The target is ribosomal RNA small subunit methyltransferase J from Gammaproteobacteria.

Target sequence: MSEQSSTLKFFQWQQAPLSIIELTEKFDWQQVNHQPTDELHALFEDDQLKLTIDGKTKISVDFAGGANAHRQKFGGGKGQAVAKAVGLNKGATPTVLDATAGMGKDAFVLASLGCKMTLVERQVPVYLMLEDGFRRALQSEELPWFSERMTVINNSSQNALQTAIDNKDEYDVVYLDPMFPHREKSAAVKKDMAIFQQFVGTDNDADELLPLAMQVATKRVVVKRPDYAPFLNGQTPSTQIKTKKNRFDVYVKAAMK

Starting minibinder sequence: MDFDLEKFDGFNITFKGKSYSPLDFNVNPDDGSVEVDPDVDISQDDAEEVVRLFQEILNEYFN

Backbone model:
């Protein structure tokens, strides 16, 4: 699945910084001189690596703008809950492996609060947008801590955790936010469920991450779940921190301090 | 095919020269109707187009 989506046509590649061009070449993205139509592709525009199909709606990862533009939408509640789950409310600033980083939003919040974050993202186009977002964030005077606290790698969650076990790399916390199907489905749910299972895997695939995470983390594993989801791997957490639609299941191994 | 857009918080969406967050939009999972945060400056027609195209990108990318 990730290999199917990893190679994209790249329009306006000449406008991108050399570091971005080299990354896209490493992953065999095809440099094109005419914008593709009616297919997923990348472009470089407004100092950002973007994805689009129709050239009208474009997506990117932007930490500097995202931090300023979207903090008001949260109202602070989600940041407070994830910080409590990770143990920040006890004065610690732990090292954290975010094994399912996605767009890096939770990791960015934790890093802004002092955590040293390693992000793992398996999907190459998301990873490259993250790297481009990192490039711009490193230039921001508003984010002087970014270089010391944010690192991203392109790997699967399972391989990253197994490699940490094999190398005896330790993190105070391992953070997991595996995808889970929305509980309420329309009459088209049968079709969407098959696609969704390919997209996120079954809950059993995510279940296997918990034993690995428990070996890597020295203090705790934190699992973000929809409020209706069963416990990951059927394992009862030490404690839970609930929000309106989600919860954090916390598996404690040791005190943070 | 319809995704919980909160899971994709962190993406910046560009449409007609303006930037949006996935959190600016709420999608009813039963019928796909789009509700826009009242503070967001976008027409209903454009909001529906943004959500449709964003979901199409996600389906192509994650499918």
């Amino acid at each position: 699945m990730s290999e199917q989506s990893s190679t994209l046509k790249f329009f306006q590649w000449q406008q991108a910084p050399l570091s971005i061009i080299e990354l896209t070449e490493k992953f065999d993205w095809q440099q094109v001189n005419h914008q593709p139509t009616d297919e997923l592709h990348a472009l470089f525009e407004d100092d950002q690596l973007k994805l689009t199909i129709d050239g009208k709606t474009k997506i990117s990862v932007d930490f500097a703008g995202g931090a300023n533009a979207h903090r008001q939408k949260f109202g602070g509640g989600k940041g407070q809950a994830v910080a409590k789950a990770v143990g920040l409310n006890k004065g610690a600033t732990p090292t954290v492996l975010d094994a399912t980083a996605g767009m890096g939003k939770d990791a960015f919040v934790l890093a802004s609060l002092g955590c040293k974050m390693t992000l793992v993202e398996r999907q190459v186009p998301v990873y490259l947008m993250l790297e481009d977002g990192f490039r711009r964030a490193l230039q921001s005077e508003e984010l002087p801590w970014f270089s010391e606290r944010m690192t991203v790698i392109n790997n699967s969650s399972q391989n990253a955790l197994q490699t940490a076990i094999d190398n005896k790399d330790e993190y105070d916390v391992v953070y997991l936010d595996p995808m889970f199907p929305h509980r309420e489905k329309s009459a088209a749910v049968k079709k969407d469920m098959a696609i969704f299972q390919q997209f996120v895997g079954t809950d059993n695939d995510a279940d296997e991450l918990l034993p690995l995470a428990m070996q890597v983390a020295t203090k705790r594993v934190v699992v973000k779940r929809p409020d209706y989801a069963p416990f990951l791997n059927g394992q009862t957490p030490s404690t839970q921190i609930k929000t309106k639609k989600n919860r954090f299941d916390v598996y404690v191994k040791a005190a943070m301090k | 095919m319809d995704f919980d857009l909160e899971k994709f918080d962190g993406f910046n969406i560009t449409f007609k020269g303006k930037s949006y967050s996935p959190l600016d939009f709420n999608v009813n999972p039963d019928d796909g109707s789009v509700e826009v945060d009242p503070d967001v400056d976008i027409s209903q027609d454009d909001a529906e187009e943004v959500v449709r195209l964003f979901q199409e990108i996600l389906n192509e990318y994650f499918n």

All structures and outcomes here are computed predictions, and none is confirmed by experiment.

F8D in the binder is expected to lower affinity relative to the starting design, which remains the baseline. The binder's loop residue Phe8 rests against target Met103, whereas aspartate finds no lasting partner. The binder shifts, its Phe11 losing target Val61 and Met129 as its Phe62 gains target Val126. A short, charged side chain probably suits this nonpolar patch poorly.

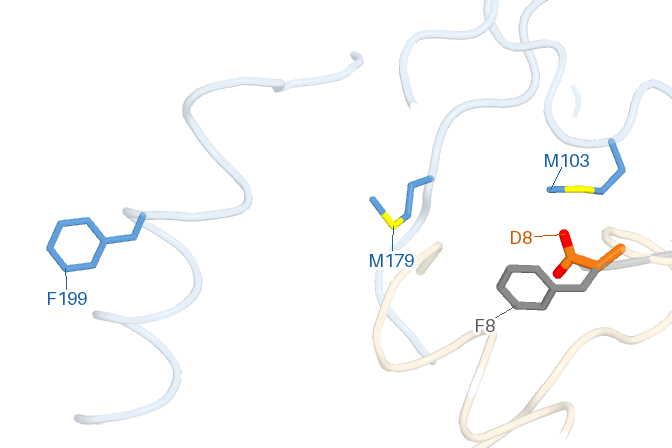
F8D, with the old side chain in gray, the new one in orange, and target Met103, Met179 and Phe199 in blue. Each close-up shows one of several predicted models, with close polar atoms joined by dashes; some don't hold up in repeat predictions, and the text doesn't count them.

The mutant bearing N63H is predicted to perform like the baseline and is not kept. Asn63, the binder's last residue, only grazes target Met1, and histidine makes no consistent contact, so little seems to depend on this position.

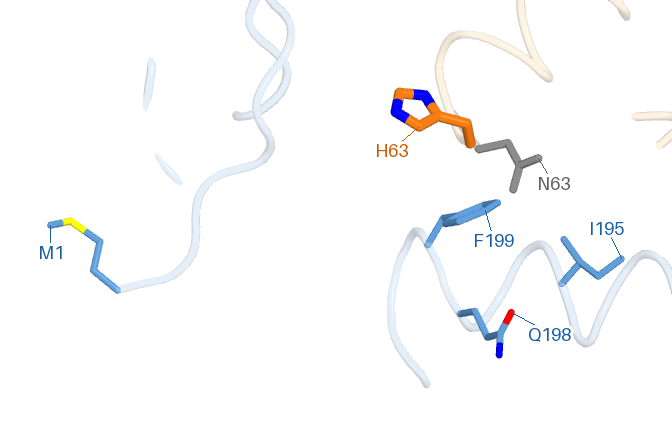
N63H with target Met1, Ile195, Gln198 and Phe199.

Carrying T14Y, the binder is essentially unchanged in predicted binding. Thr14, in its first strand, hydrogen-bonds backbone to backbone with target Lys58. Tyrosine preserves this, hydrogen-bonds to target Gln48 and Ser60, and lies against Lys50 and Lys58. Elsewhere, binder Asn59 gains target Ile195 while binder Phe15 loses target Lys56. The new contacts bring no net benefit, and Thr14 stays.

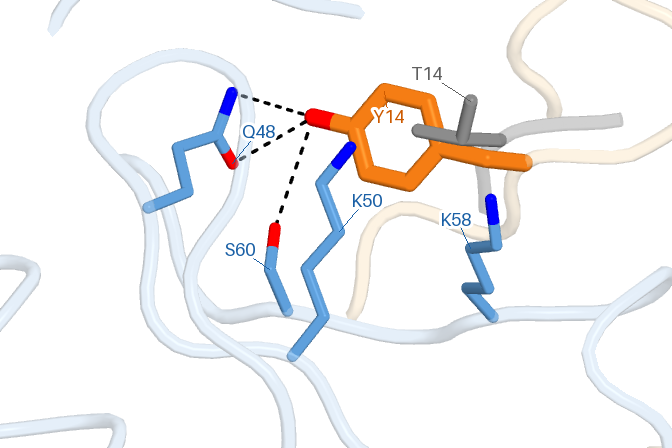
T14Y with target Gln48, Lys50, Lys58 and Ser60.

Introduce G10E and the result is a large decline in predicted binding. The binder's loop residue Gly10 lightly brushes target Ser60, Val61, Asp62, Met103 and Lys105. The mutant cannot be placed reliably on the target, perhaps because a side chain does not fit here or the loop needs glycine's backbone freedom.

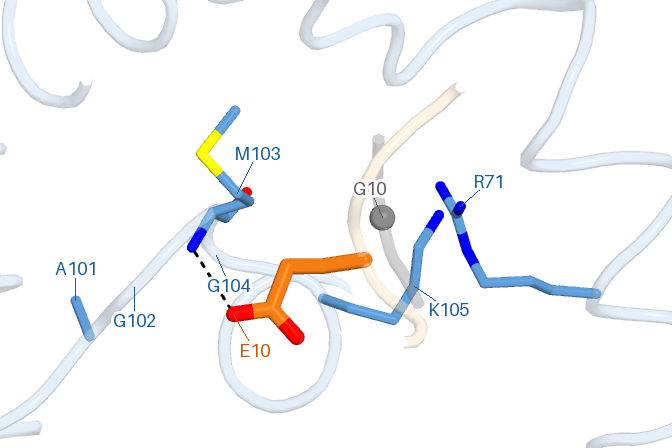
G10E with target Arg71 and the stretch from Ala101 to Lys105.

Swapping in I13E is expected to leave a far weaker binder. Ile13, in the binder's first strand, only skims target Thr57, Lys58 and Ile59, yet glutamate leaves the binding mode uncertain. Such light contacts do not explain the loss. Isoleucine may support the strand or the binder's core.

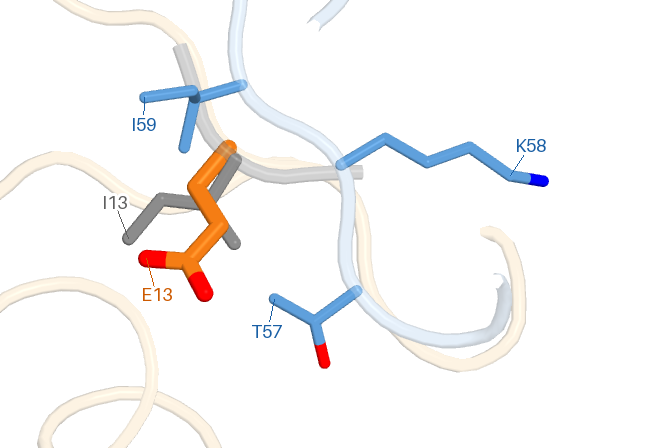
I13E with target Thr57, Lys58 and Ile59.

As a variant of the baseline, F62A is a weaker binder in the prediction. Phe62, near the end of the binder's helix, has only glancing contact with target Met1 and Phe199. Alanine holds no contact and the binder repositions, suggesting that the ring's bulk helps seat the helix.

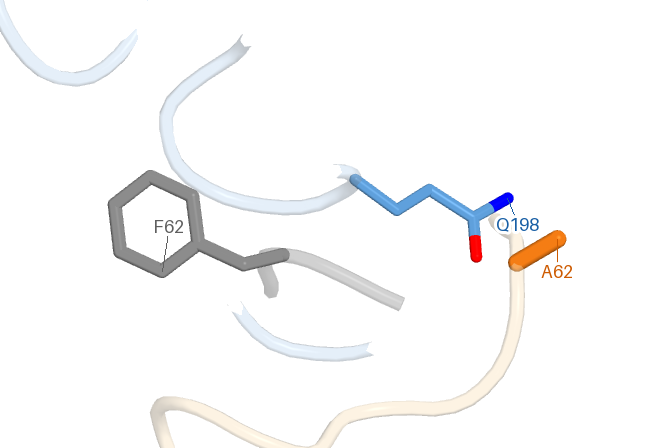
F62A with target Gln198, the old binder superimposed on the new pose.

T14S in the binder is expected to leave affinity intact and is not adopted. Serine retains the backbone hydrogen bond to target Lys58, so threonine's methyl group appears dispensable.

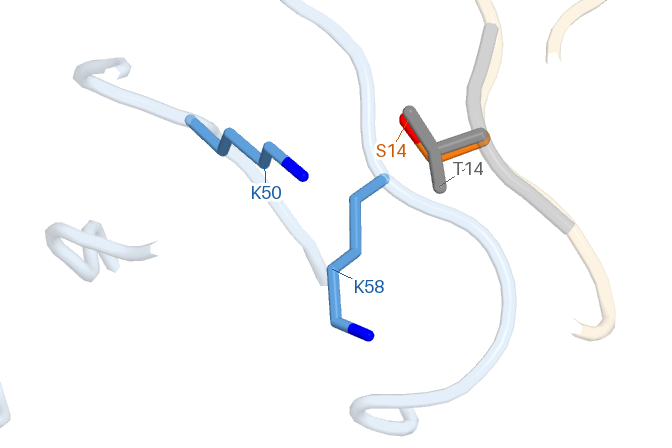
T14S with target Lys50 and Lys58.

The mutant bearing I57H is predicted to underperform the baseline by a wide margin. Ile57, on the binder's helix, nestles against target Ile53, Thr57 and Ile59. With histidine, no dependable arrangement of the complex emerges. A polar ring is probably a poor match for this largely aliphatic surface.

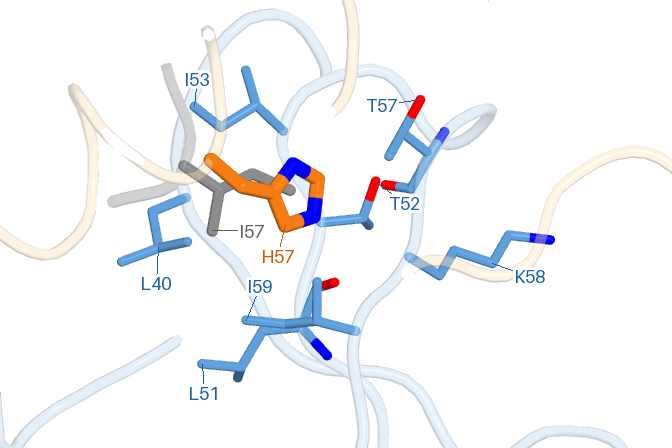
I57H overlaid on the earlier design's pose, with target residues including Ile53, Thr57 and Ile59.

Carrying G10K, the binder is severely impaired in predicted binding. Glycine's light contacts around target Met103 and Lys105 again give way to an uncertain placement. Since either charge fares badly in this loop, space or backbone shape is the likelier constraint.

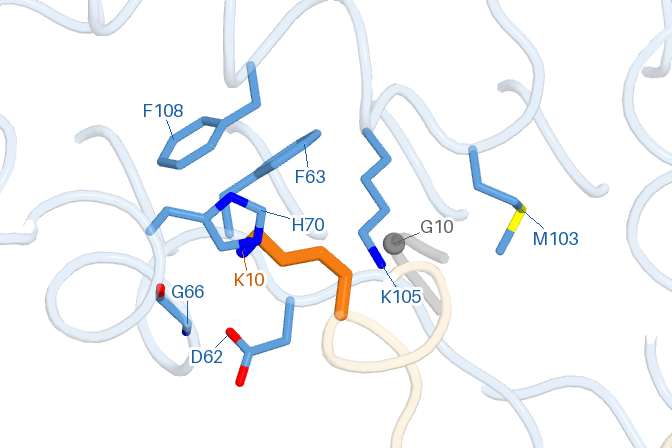
G10K with target residues including Asp62, Met103 and Lys105.

Introduce T14Q and there is no real shift in predicted binding, so the starting design is still the baseline. Glutamine keeps the backbone pairing with target Lys58, hydrogen-bonds to target Gln48 and Lys50, and leans on Lys50. These polar contacts may merely replace ones with water.

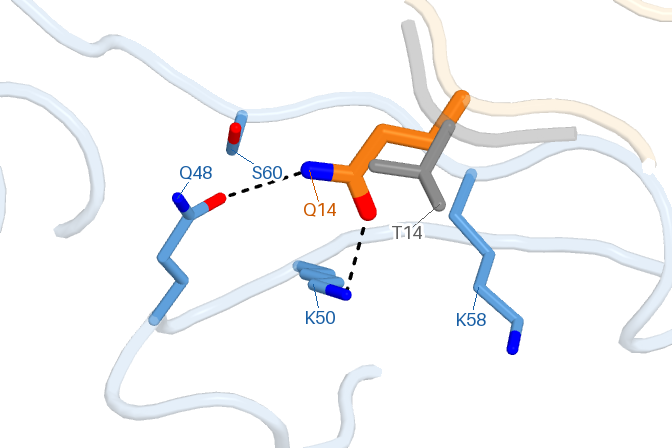
T14Q with target Gln48, Lys50, Lys58 and Ser60.

Swapping in N26K is expected to give a stronger binder, and this mutant becomes the baseline. Asn26, in the binder's third strand, has no persistent target contact. With lysine, the binder shifts and the new side chain lies near target Lys245. Like charges should repel, so this contact does not explain the gain, which may come from the altered placement.

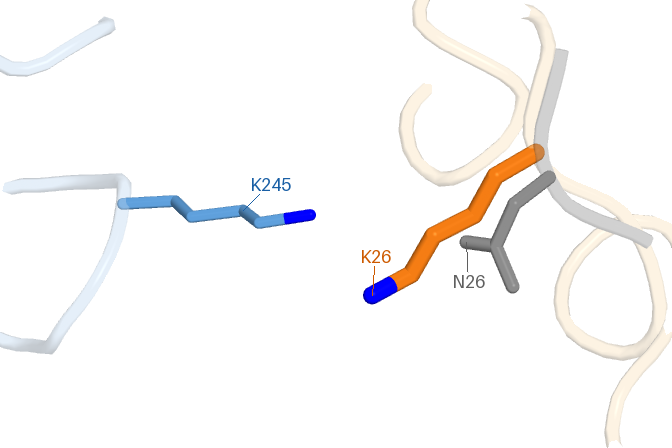
N26K with target Lys245.

As a variant of the new baseline, T14E is predicted to bind about equally well and is left out. The backbone bond to target Lys58 persists, and glutamate adds packing against that residue and a salt bridge to target Lys50. Repulsion from target Glu45 and Asp46 may offset this, though the position seems broadly indifferent to its side chain.

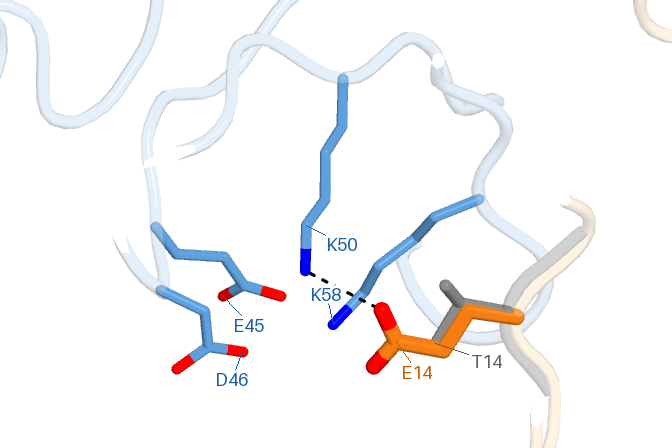
T14E with target Glu45, Asp46, Lys50 and Lys58.

L53T in the binder is expected to raise affinity, and the replacement joins the baseline. Leu53, on the binder's helix, lies against target Asp54 and Thr57. Threonine still touches Thr57 and now hydrogen-bonds to it, while binder Glu49 gains a salt bridge to target Lys56. A small hydroxyl-bearing residue probably suits this polar loop better than leucine does.

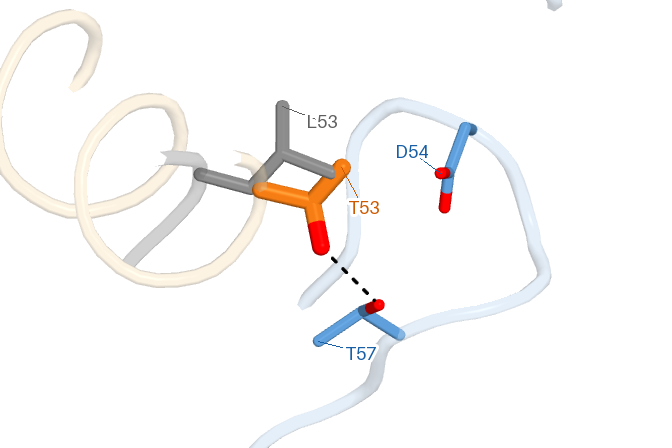
L53T with target Asp54 and Thr57.

The mutant bearing Y61I is predicted to outperform the baseline and takes its place. Tyr61, on the binder's helix, contacts target Leu40 and Pro125, whereas isoleucine meets target Leu51 and Gln123. Binder Thr53 also gains a hydrogen bond to target Asp54. The smaller, branched side chain may let the helix settle more snugly.

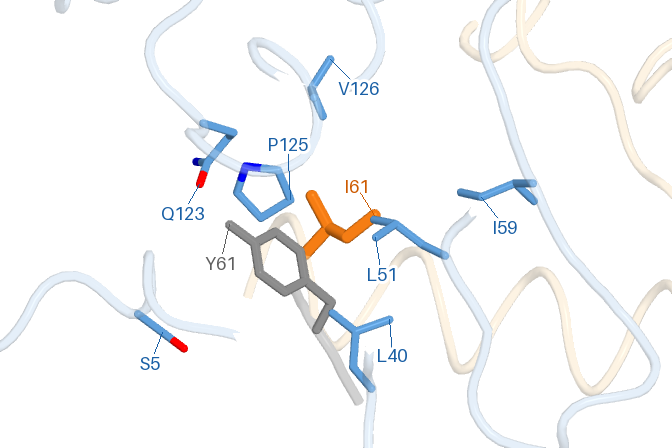
Y61I with target residues including Leu40, Leu51, Gln123 and Pro125.

Carrying E56K, the binder is about unchanged in predicted binding, so Glu56 stays. Either side chain at this helix position only grazes target Ile53, which may be why reversing the charge matters little. Elsewhere, binder Lys7 gains a hydrogen bond to the backbone of target Asp177, and binder Val27 and Gln55 meet target Phe196 and Ile195 respectively, without evident benefit.

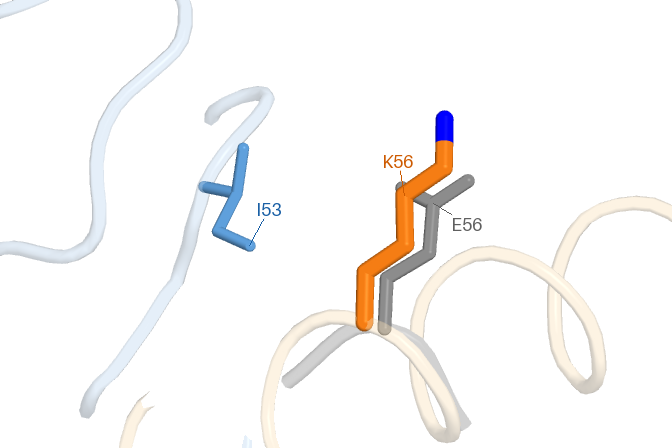
E56K with target Ile53.

The best design overall is N26K+L53T+Y61I, with a confidently modelled interface and far better predicted binding than the start.

Final sequence: MDFDLEKFDGFNITFKGKSYSPLDFKVNPDDGSVEVDPDVDISQDDAEEVVRTFQEILNEIFN

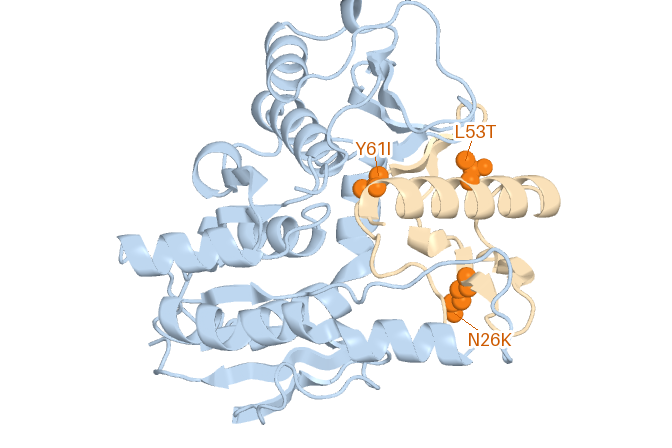
The final complex, with the target in pale blue, the binder in pale orange and the N26K+L53T+Y61I side chains as orange spheres.

The predictions favor a binder that pairs its backbone at Asn12 and Thr14 with target Ser60 and Lys58 and surrounds that pairing with nonpolar side chains. Binder Phe8 and Phe11 cover target Met103 and its neighbors, Phe54 and Ile57 meet target Ile59, Ile61 reaches target Leu51, and Phe62 rests on target Val126 and Met179. Polar contacts complete the modelled interface: binder Thr53 hydrogen-bonds to target Asp54, Lys7 pairs with target Asp177, and acidic binder residues face target Lys56, Arg71, Lys78, Lys105 and Lys245. Lysine is favored at binder position 26, for unclear reasons.

In the binder, the predictions argue against charged residues in place of Phe8, Gly10 or Ile13, a polar ring in place of Ile57, and trimming Phe62. Positions 14, 56 and 63 tolerate the replacements tried but gain nothing from them.